Target, a TonB C-terminal domain-containing protein from Betaproteobacteria (possibly one domain of it): MACLTVALALVGCSGPAPVSAPPAPAAPRPGASSAPPSSLGVAPAPALRSQQALERYAAQRLAEQNADRVYLGKPPDILLAVPVLRVDLHADGTVRRITVLREPRQAKDTVQLAIAAVHRGAPYGDLSRMPEPRMFVETFLFDEARRFKPRGLQ

Starting nanobody, numbered sequentially from its first residue: QVQLQESGGGLVQAGGSLRLSCTASGRTSSIKSMGWFRQAPGKDREFVAAILFGVNIKDNAGSVKGRFTISRDNAKNTVYLQMNSLKPEDTAVYYCAADTGYSLRYPEDYDYWGQGTQVTVSS

Computed backbone of the complex, before any changes:
């Protein structure tokens, strides 16, 4: 089709510069606005300064914000599934991107359960004092009831 | 490698409704979320709504909560934005965006963008 529509046409139709949002407008981004989101009765996000602190806090946030979907104590000898996610974060601890590092062969819906749990756990601290990349990797130890324990709580 | 096409924009009186559609084509199997953003003249592009594929998570900007609903037709690679109780401040170009990484609110996190569709709400 003429508009070179197909794969190249969208690039050739130059109008959309999708990868780079238009540089002129500076949308008030939650991280960039510096508005204090914690003033509404929520404890301020802790300022985290190291990867170890982030990994520990993220596992705690996952457990706290998914309390009805986690188990405590020793994981069972045989786990239902063990998805692994990489979570990239903005400086304000909100989720930037989730990458599935390991998809289990069975109970593949546990990947989606883990992704939902990550979004429920956000934000993952004030990371403005940490260098890029701001990210953590978490392993989700799912039991037969489809509850999980973050490996970072072991 | 993903193309997005918006439709359904137009002129409507305040209090009216519109339904925007966004259809994805190309290598669509990699898409993990889609969202709507809008840009009024002289303002920055702002988040409107997003939906994660494969999970039941939808998110809306506070300014449109209760009035706008995002939904998805899995069979057609299409997301919709139902816009009710429209106000003049909803006037903007509405952009569809798609992402491979389960992103939600931030335009810089989205890999693919449509050309936009104009929505104009008259008083």
């Amino acid at each position: 089709m003429a508009c070179l529509t197909v794969a190249l046409a969208l690039v050739g139709c130059s109008g959309p510069a999708p990868v780079s949002a238009p540089p002129a407008p500076a949308a008030p981004r939650p991280g960039a606005s510096s508005a204090p989101p914690s003033s509404l009765g929520v404890a301020p996000a802790p300022a985290l300064r190291s990867q170890q602190a982030l990994e520990r806090y993220a596992a705690q946030r996952l457990a706290e914000q998914n309390a009805d979907r986690v188990y405590l104590g020793k994981p069972p000898d045989i786990l239902l599934a063990v998805p692994v996610l990489r979570v990239d974060l903005h400086a304000d601890g909100t989720v930037r991107r989730i990458t599935v590092l390991r998809e289990p062969r069975q109970a593949k819906d546990t990947v989606q359960l883990a992704i939902a749990a990550v979004h429920r756990g956000a934000p993952y601290g004030d990371l403005s004092r940490m260098p890029e990349p701001r990210m953590f990797v978490e392993t989700f130890l799912f039991d037969e009831a489809r509850r999980f324990k973050p490996r970072g709580l072991q | 490698q993903v193309q997005l096409q918006e439709s359904g924009g137009g002129l409507v009186q305040a209090g009216g409704s519109l339904r925007l559609s966004c259809t994805a084509s190309g290598r669509t199997s990699s898409i993990k979320s889609m969202g709507w953003f809008r840009q009024a003249p002289g303002k920055d592009r702002e988040f409107v709504a997003a939906i994660l594929f494969g999970v039941n998570i939808k998110d809306n900007a506070g300014s449109v909560k209760g009035r706008f609903t995002i939904s998805r037709d899995n069979a057609k690679n299409t997301v919709y934005l139902q816009m009710n109780s429209l106000k003049p401040e909803d006037t903007a170009v509405y952009y569809c965006a798609a992402d491979t990484g389960y992103s939600l609110r931030y335009p810089e996190d989205y890999d693919y963008w449509g050309q936009g569709t104009q929505v104009t709400v008259s008083s």

Everything said below about structure and binding was computed; none of it was measured.

## Leucine 52 to phenylalanine

The first candidate carries one mutation in CDR2, leucine 52 to phenylalanine. It is predicted to destabilize the complex by a large margin, so the starting design remains the parent. In the parent, the binder's Leu52 rests its greasy side chain against His119, on a helix of the target. With Phe52 the model no longer settles on a binding arrangement it can trust, so there is no new contact to read. A likely reason is size: the bulkier aromatic ring may not fit where leucine does.

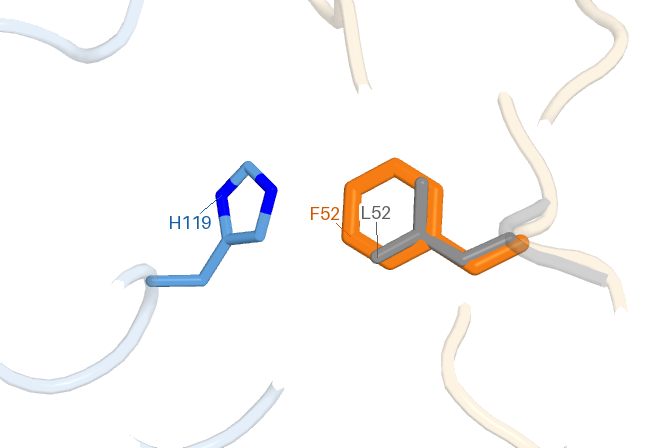
Leucine 52 to phenylalanine, with the old side chain in gray, the new one in orange and the target's His119 in blue; the variant is laid onto the earlier design's pose. Each close-up shows one of several predicted models, with close polar atoms joined by dashes; the discussion ignores those that don't recur across predictions.

## Aspartate 111 to glutamate

This candidate changes aspartate 111 to glutamate, near the end of CDR3. By the score it is level with the parent, which stays in place. The parent's Asp111 forms a salt bridge with the target's Arg97, on a strand. Glutamate keeps the negative charge but is one carbon longer, and in the model it holds no steady contact with the target, while the binder as a whole shifts. Since losing the salt bridge costs nothing visible in the score, that bridge probably adds little to the predicted binding.

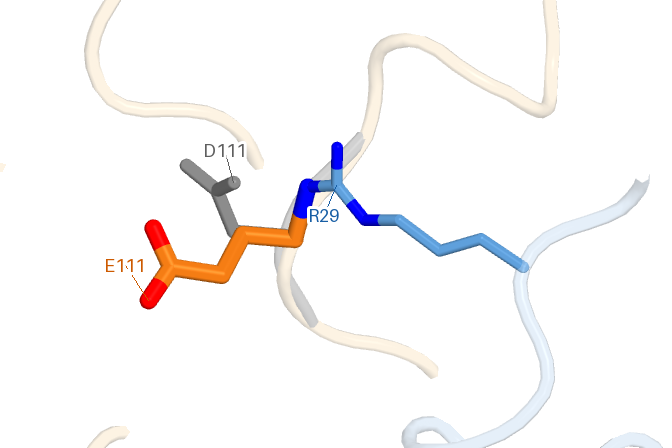
Aspartate 111 to glutamate, shown with the target's Arg29; the old binder is laid onto the new pose.

## Glycine 54 to histidine

Here glycine 54, in CDR2, becomes histidine. The mutation brings a large predicted loss, and the parent is kept. Gly54 has no side chain and only grazes the target's Gln112, on a helix. Once histidine is there, the predicted placement of the binder is no longer reliable. The parent contact is so slight that its loss cannot explain the result; more plausibly, there is little room for a side chain at this point.

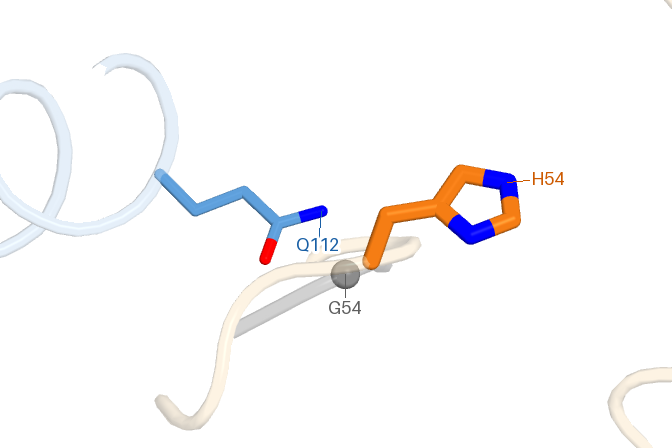
Glycine 54 to histidine, shown with the target's Gln112.

## Tyrosine 102 to histidine

In this candidate the mutation is tyrosine 102 to histidine, in CDR3. It is far inferior to the parent by the score and is not carried forward. Tyr102 lays its ring against two target isoleucines, Ile98 on a strand and Ile115 on a helix, and its backbone hydrogen-bonds to the target's His119. The histidine version gives no dependable pose. Histidine is also aromatic, but it is smaller and more polar, which probably suits a greasy pair of isoleucines less well.

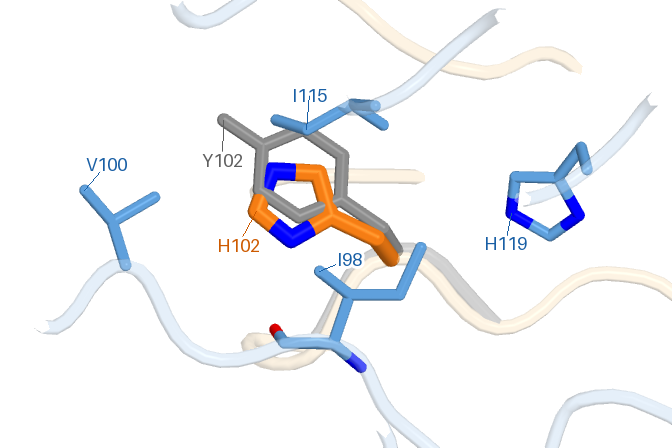
Tyrosine 102 to histidine, shown with the target's Ile98, Val100, Ile115 and His119; the variant is laid onto the earlier design's pose.

## Aspartate 109 to asparagine

The next mutation is aspartate 109 to asparagine, again in CDR3. The complex is predicted to be strongly destabilized, and the parent does not change. Asp109 hydrogen-bonds to the target's His90, in a loop, and lies against Arg96 on the neighboring strand. With asparagine, the model loses confidence in how the two proteins meet. The two side chains are almost the same size, so the missing negative charge, next to a positively charged arginine, is the likeliest cause.

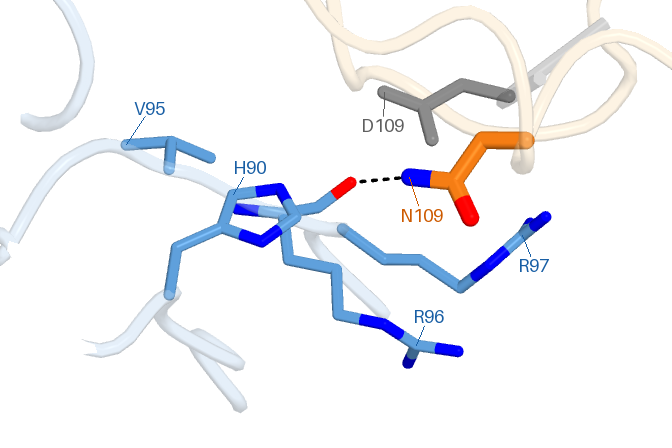
Aspartate 109 to asparagine, shown with the target's His90, Val95, Arg96 and Arg97.

## Glycine 54 to serine

Position 54 changes again, this time glycine 54 to serine. The result is another large predicted loss against the same parent, which is retained. As before, the parent's glycine makes only a marginal contact with the target's Gln112, and the serine version has no trustworthy pose. Serine is much smaller than histidine, yet it fares badly too. That fits the idea that this turn of CDR2 tolerates hardly any side chain, although the contacts alone do not prove it.

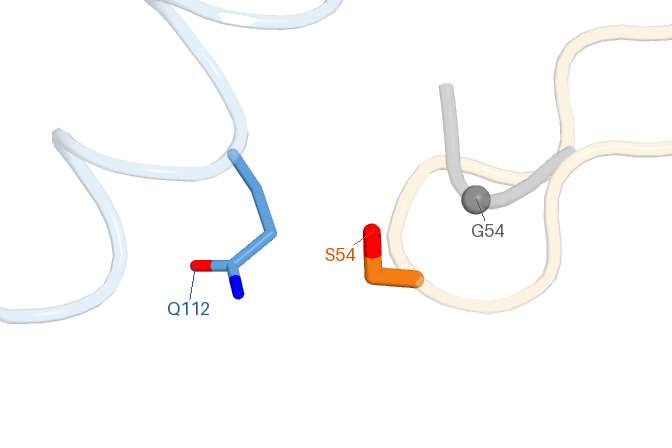
Glycine 54 to serine, shown with the target's Gln112.

## Valine 55 to serine

One residue along in CDR2, valine 55 becomes serine. This candidate is superior to the parent by the score, a plain gain, and becomes the new parent. Val55 packs against the target's Gln112. Ser55 touches Gln112 and Ala116 only lightly, but the binder shifts, and its Tyr102 now also hydrogen-bonds to Gln112. A small polar residue may sit more easily beside the polar glutamine than valine does, though the shift makes it hard to say how much serine itself contributes.

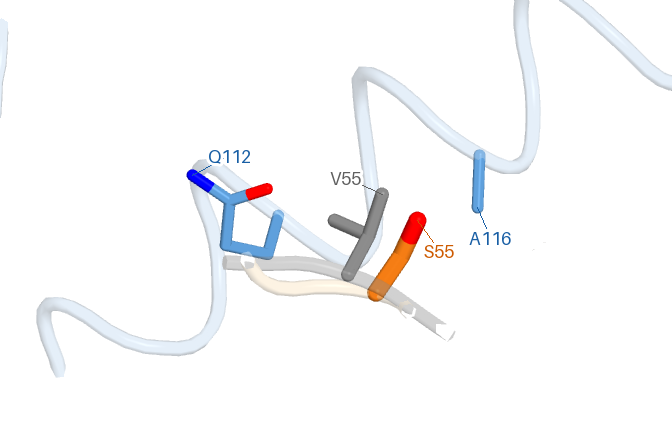
Valine 55 to serine, shown with the target's Gln112 and Ala116.

## Tyrosine 106 to histidine

Built on the Ser55 parent, this candidate changes tyrosine 106 to histidine, in CDR3. It is predicted to stabilize the complex, again a plain gain, and it takes over as the parent. Tyr106 packs on the target's His90 and hydrogen-bonds to Asp92, both in loops. His106 keeps the packing on His90 but hydrogen-bonds to the target's Thr94 instead. One bond replaces another, so the contacts do not fully account for the gain; the smaller ring may simply fit this spot better.

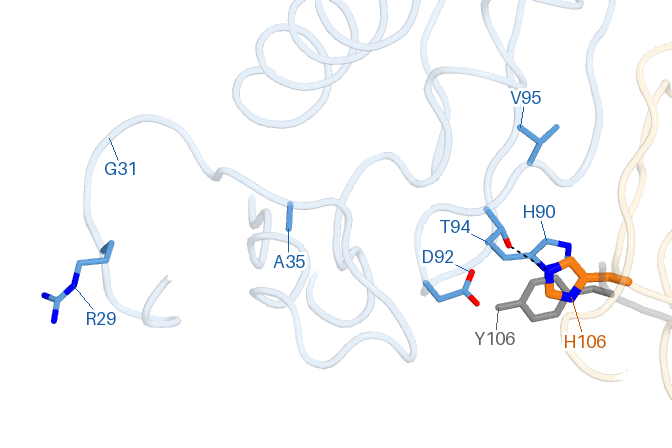
Tyrosine 106 to histidine, shown with the target's Arg29, Gly31, Ala35, His90, Asp92, Thr94 and Val95.

## Serine 103 to tyrosine

The mutation here is serine 103 to tyrosine, in the middle of CDR3. A large predicted loss follows, and the parent with Ser55 and His106 stands. The side chain of Ser103 hydrogen-bonds to the backbone of the target's Arg96, on a strand. Tyrosine also has a hydroxyl group, but it sits at the end of a much larger side chain, and no reliable pose emerges. Bulk is the probable obstacle where a small residue lies close to the target's strand.

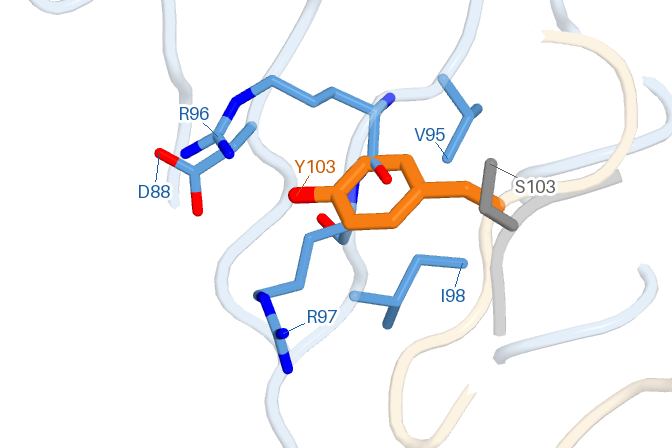
Serine 103 to tyrosine, shown with the target's Asp88, Val95, Arg96, Arg97 and Ile98; the variant is laid onto the earlier design's pose.

## Tyrosine 102 to serine

Position 102 is revisited with tyrosine 102 to serine. The candidate is far inferior to the parent and is dropped. In the parent, Tyr102 packs on the target's Ile98 and Ile115, hydrogen-bonds to Gln112, and hydrogen-bonds to His119 through its backbone. Ser102 keeps the backbone bond and some packing on Ile98, but loses Ile115 and Gln112. The binder's Leu52 moves onto Ile115, while Ser103 loses its bond to the backbone of Arg96. Leucine's new contact evidently does not compensate, probably because serine is too small to replace the broad aromatic ring.

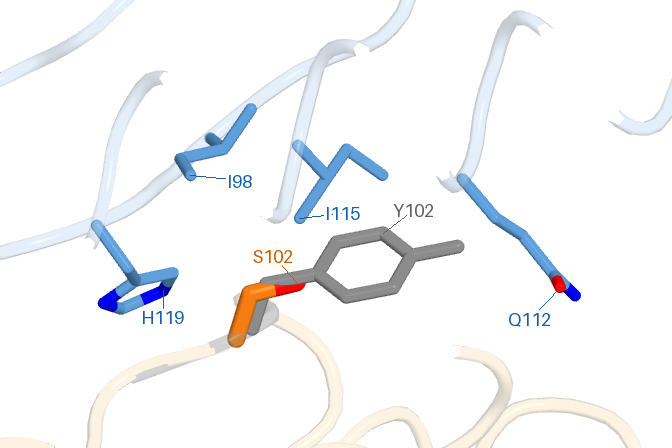
Tyrosine 102 to serine, shown with the target's Ile98, Gln112, Ile115 and His119.

## Glycine 101 to proline

This candidate replaces glycine 101 with proline, in CDR3. It is predicted to destabilize the complex severely, and the parent is unchanged. Gly101 and the target's Ile98 are joined by a hydrogen bond between their backbones, linking the loop to the target's strand. With proline, the modelled pose cannot be relied on. Proline's ring stiffens the backbone, which likely interferes with a contact that the backbone itself makes.

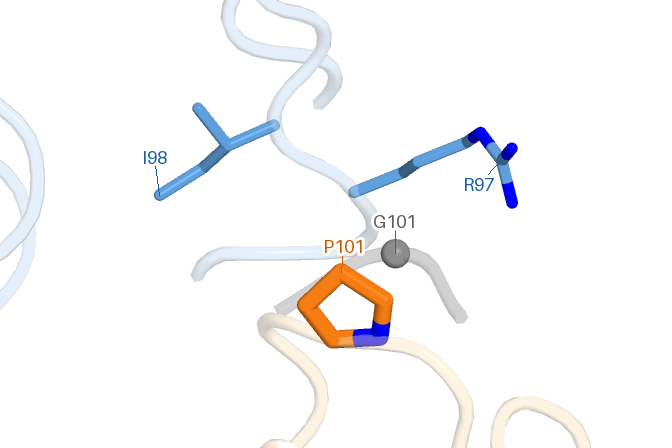
Glycine 101 to proline, shown with the target's Arg97 and Ile98.

## Glycine 101 to serine

At the same position, glycine 101 now becomes serine. The score barely distinguishes this candidate from the parent, which therefore stays. Ser101 keeps the backbone-to-backbone bond with the target's Ile98, and its side chain adds packing on Arg97 and a hydrogen bond to the backbone of Arg96. Meanwhile the binder shifts, and Ser103 gives up its own bond to the Arg96 backbone for one to the backbone of Val95. The new contacts seem largely to rearrange the old ones, which may be why nothing is gained overall.

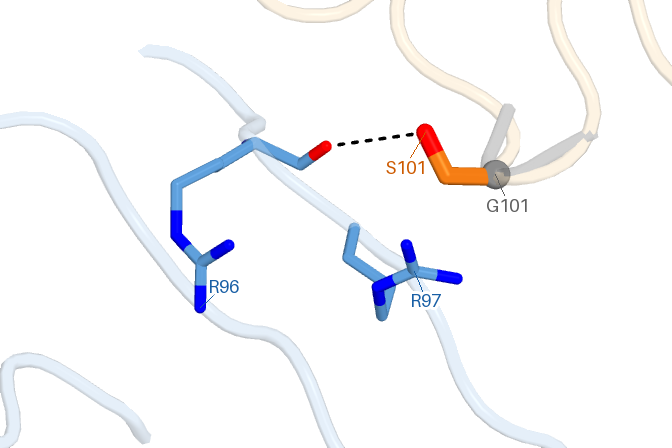
Glycine 101 to serine, shown with the target's Arg96 and Arg97; the old binder is laid onto the new pose.

## Histidine 106 to methionine

The parent's newer residue is now altered, histidine 106 to methionine. A large predicted loss results, and His106 is kept. In the parent, His106 packs on the target's His90 and hydrogen-bonds to Thr94. Met106 still packs on His90 but makes no bond to Thr94; the binder shifts, and its Glu108 loses contact with His90. The likely reason is that methionine's flexible, greasy chain offers neither the aromatic ring nor the polarity of histidine.

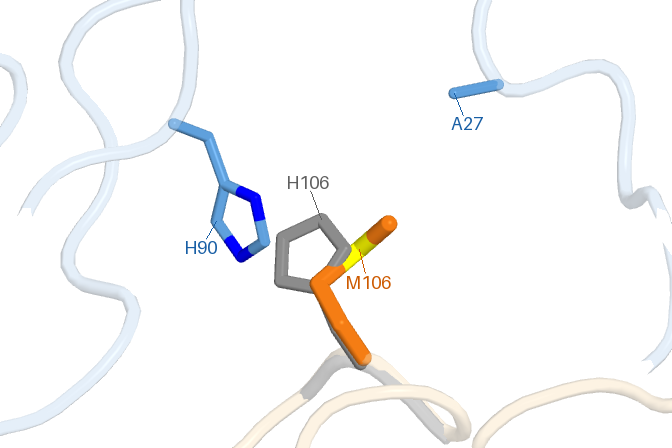
Histidine 106 to methionine, shown with the target's Ala27 and His90; the old binder is laid onto the new pose.

## Leucine 104 to methionine

This mutation, leucine 104 to methionine, lies in CDR3. It leaves the score essentially where it was, and the parent carries on with leucine. Leu104 packs on the target's His119, and Met104 does the same. Both side chains are greasy and of similar size, so an even result is what simple chemistry would suggest.

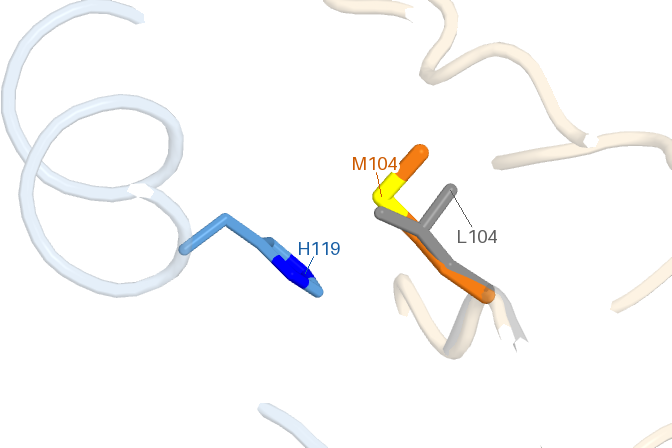
Leucine 104 to methionine, shown with the target's His119.

## Isoleucine 57 to phenylalanine

Back in CDR2, isoleucine 57 becomes phenylalanine. The candidate is superior to the parent by the score, a plain predicted gain, and is carried forward. Ile57 packs only on the target's Ala116. Phe57 covers Ala116 and also reaches His119 and Arg120 along the same helix. Nearby, the binder's Leu52 now packs on Ile115 and Ser55 on Gln112. The larger aromatic surface probably lets this edge of CDR2 cover more of the helix.

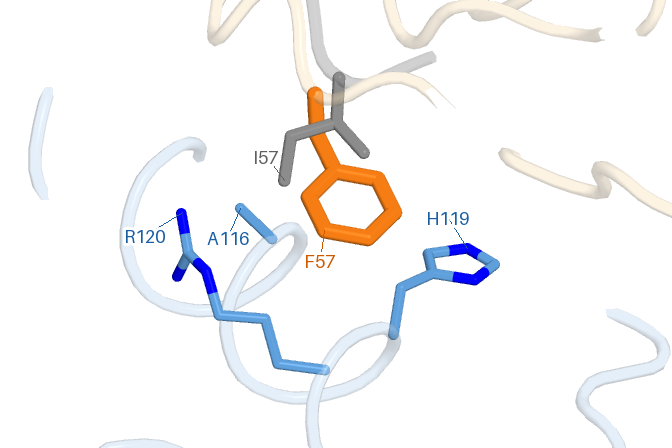
Isoleucine 57 to phenylalanine, shown with the target's Ala116, His119 and Arg120.

## The overall best and what this target wants

The last parent is the overall best. It combines serine 55, histidine 106 and phenylalanine 57, and is predicted to be far superior to the starting design, with a confidently modelled interface.

Final nanobody: QVQLQESGGGLVQAGGSLRLSCTASGRTSSIKSMGWFRQAPGKDREFVAAILFGSNFKDNAGSVKGRFTISRDNAKNTVYLQMNSLKPEDTAVYYCAADTGYSLRHPEDYDYWGQGTQVTVSS

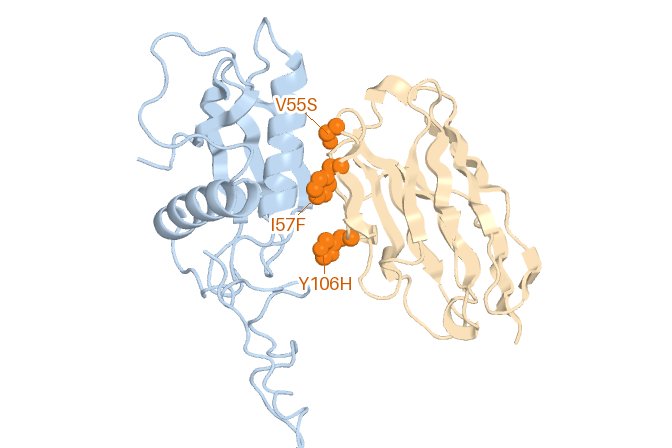
The whole final complex, with the target in pale blue, the binder in pale orange and the side chains that differ from the start as orange spheres.

The predictions favor a binder that uses CDR2 to cover the target's helix from Gln112 to Arg120 and CDR3 to follow the strand around Arg96 to Ile98. On the helix, position 57 favors a broad aromatic residue, position 55 a small polar one, and position 52 leucine over phenylalanine. Position 54 is best left as glycine, since both side chains tried there fare badly.

In CDR3, Tyr102 looks central: neither histidine nor serine replaces its large ring. Position 101 accepts glycine or serine but not proline, and position 103 favors small serine over tyrosine. Position 104 needs a greasy side chain, leucine or methionine alike. Position 106 favors histidine over tyrosine, and clearly over methionine. Asp109 appears to need its negative charge near Arg96, whereas at position 111 glutamate does as well as aspartate, even without the salt bridge.

What to avoid, then, is bulk at positions 52, 54 and 103, a rigid backbone at 101, and the loss of charge at 109. The reasons remain inferences, especially where the whole binder shifted along with the mutation.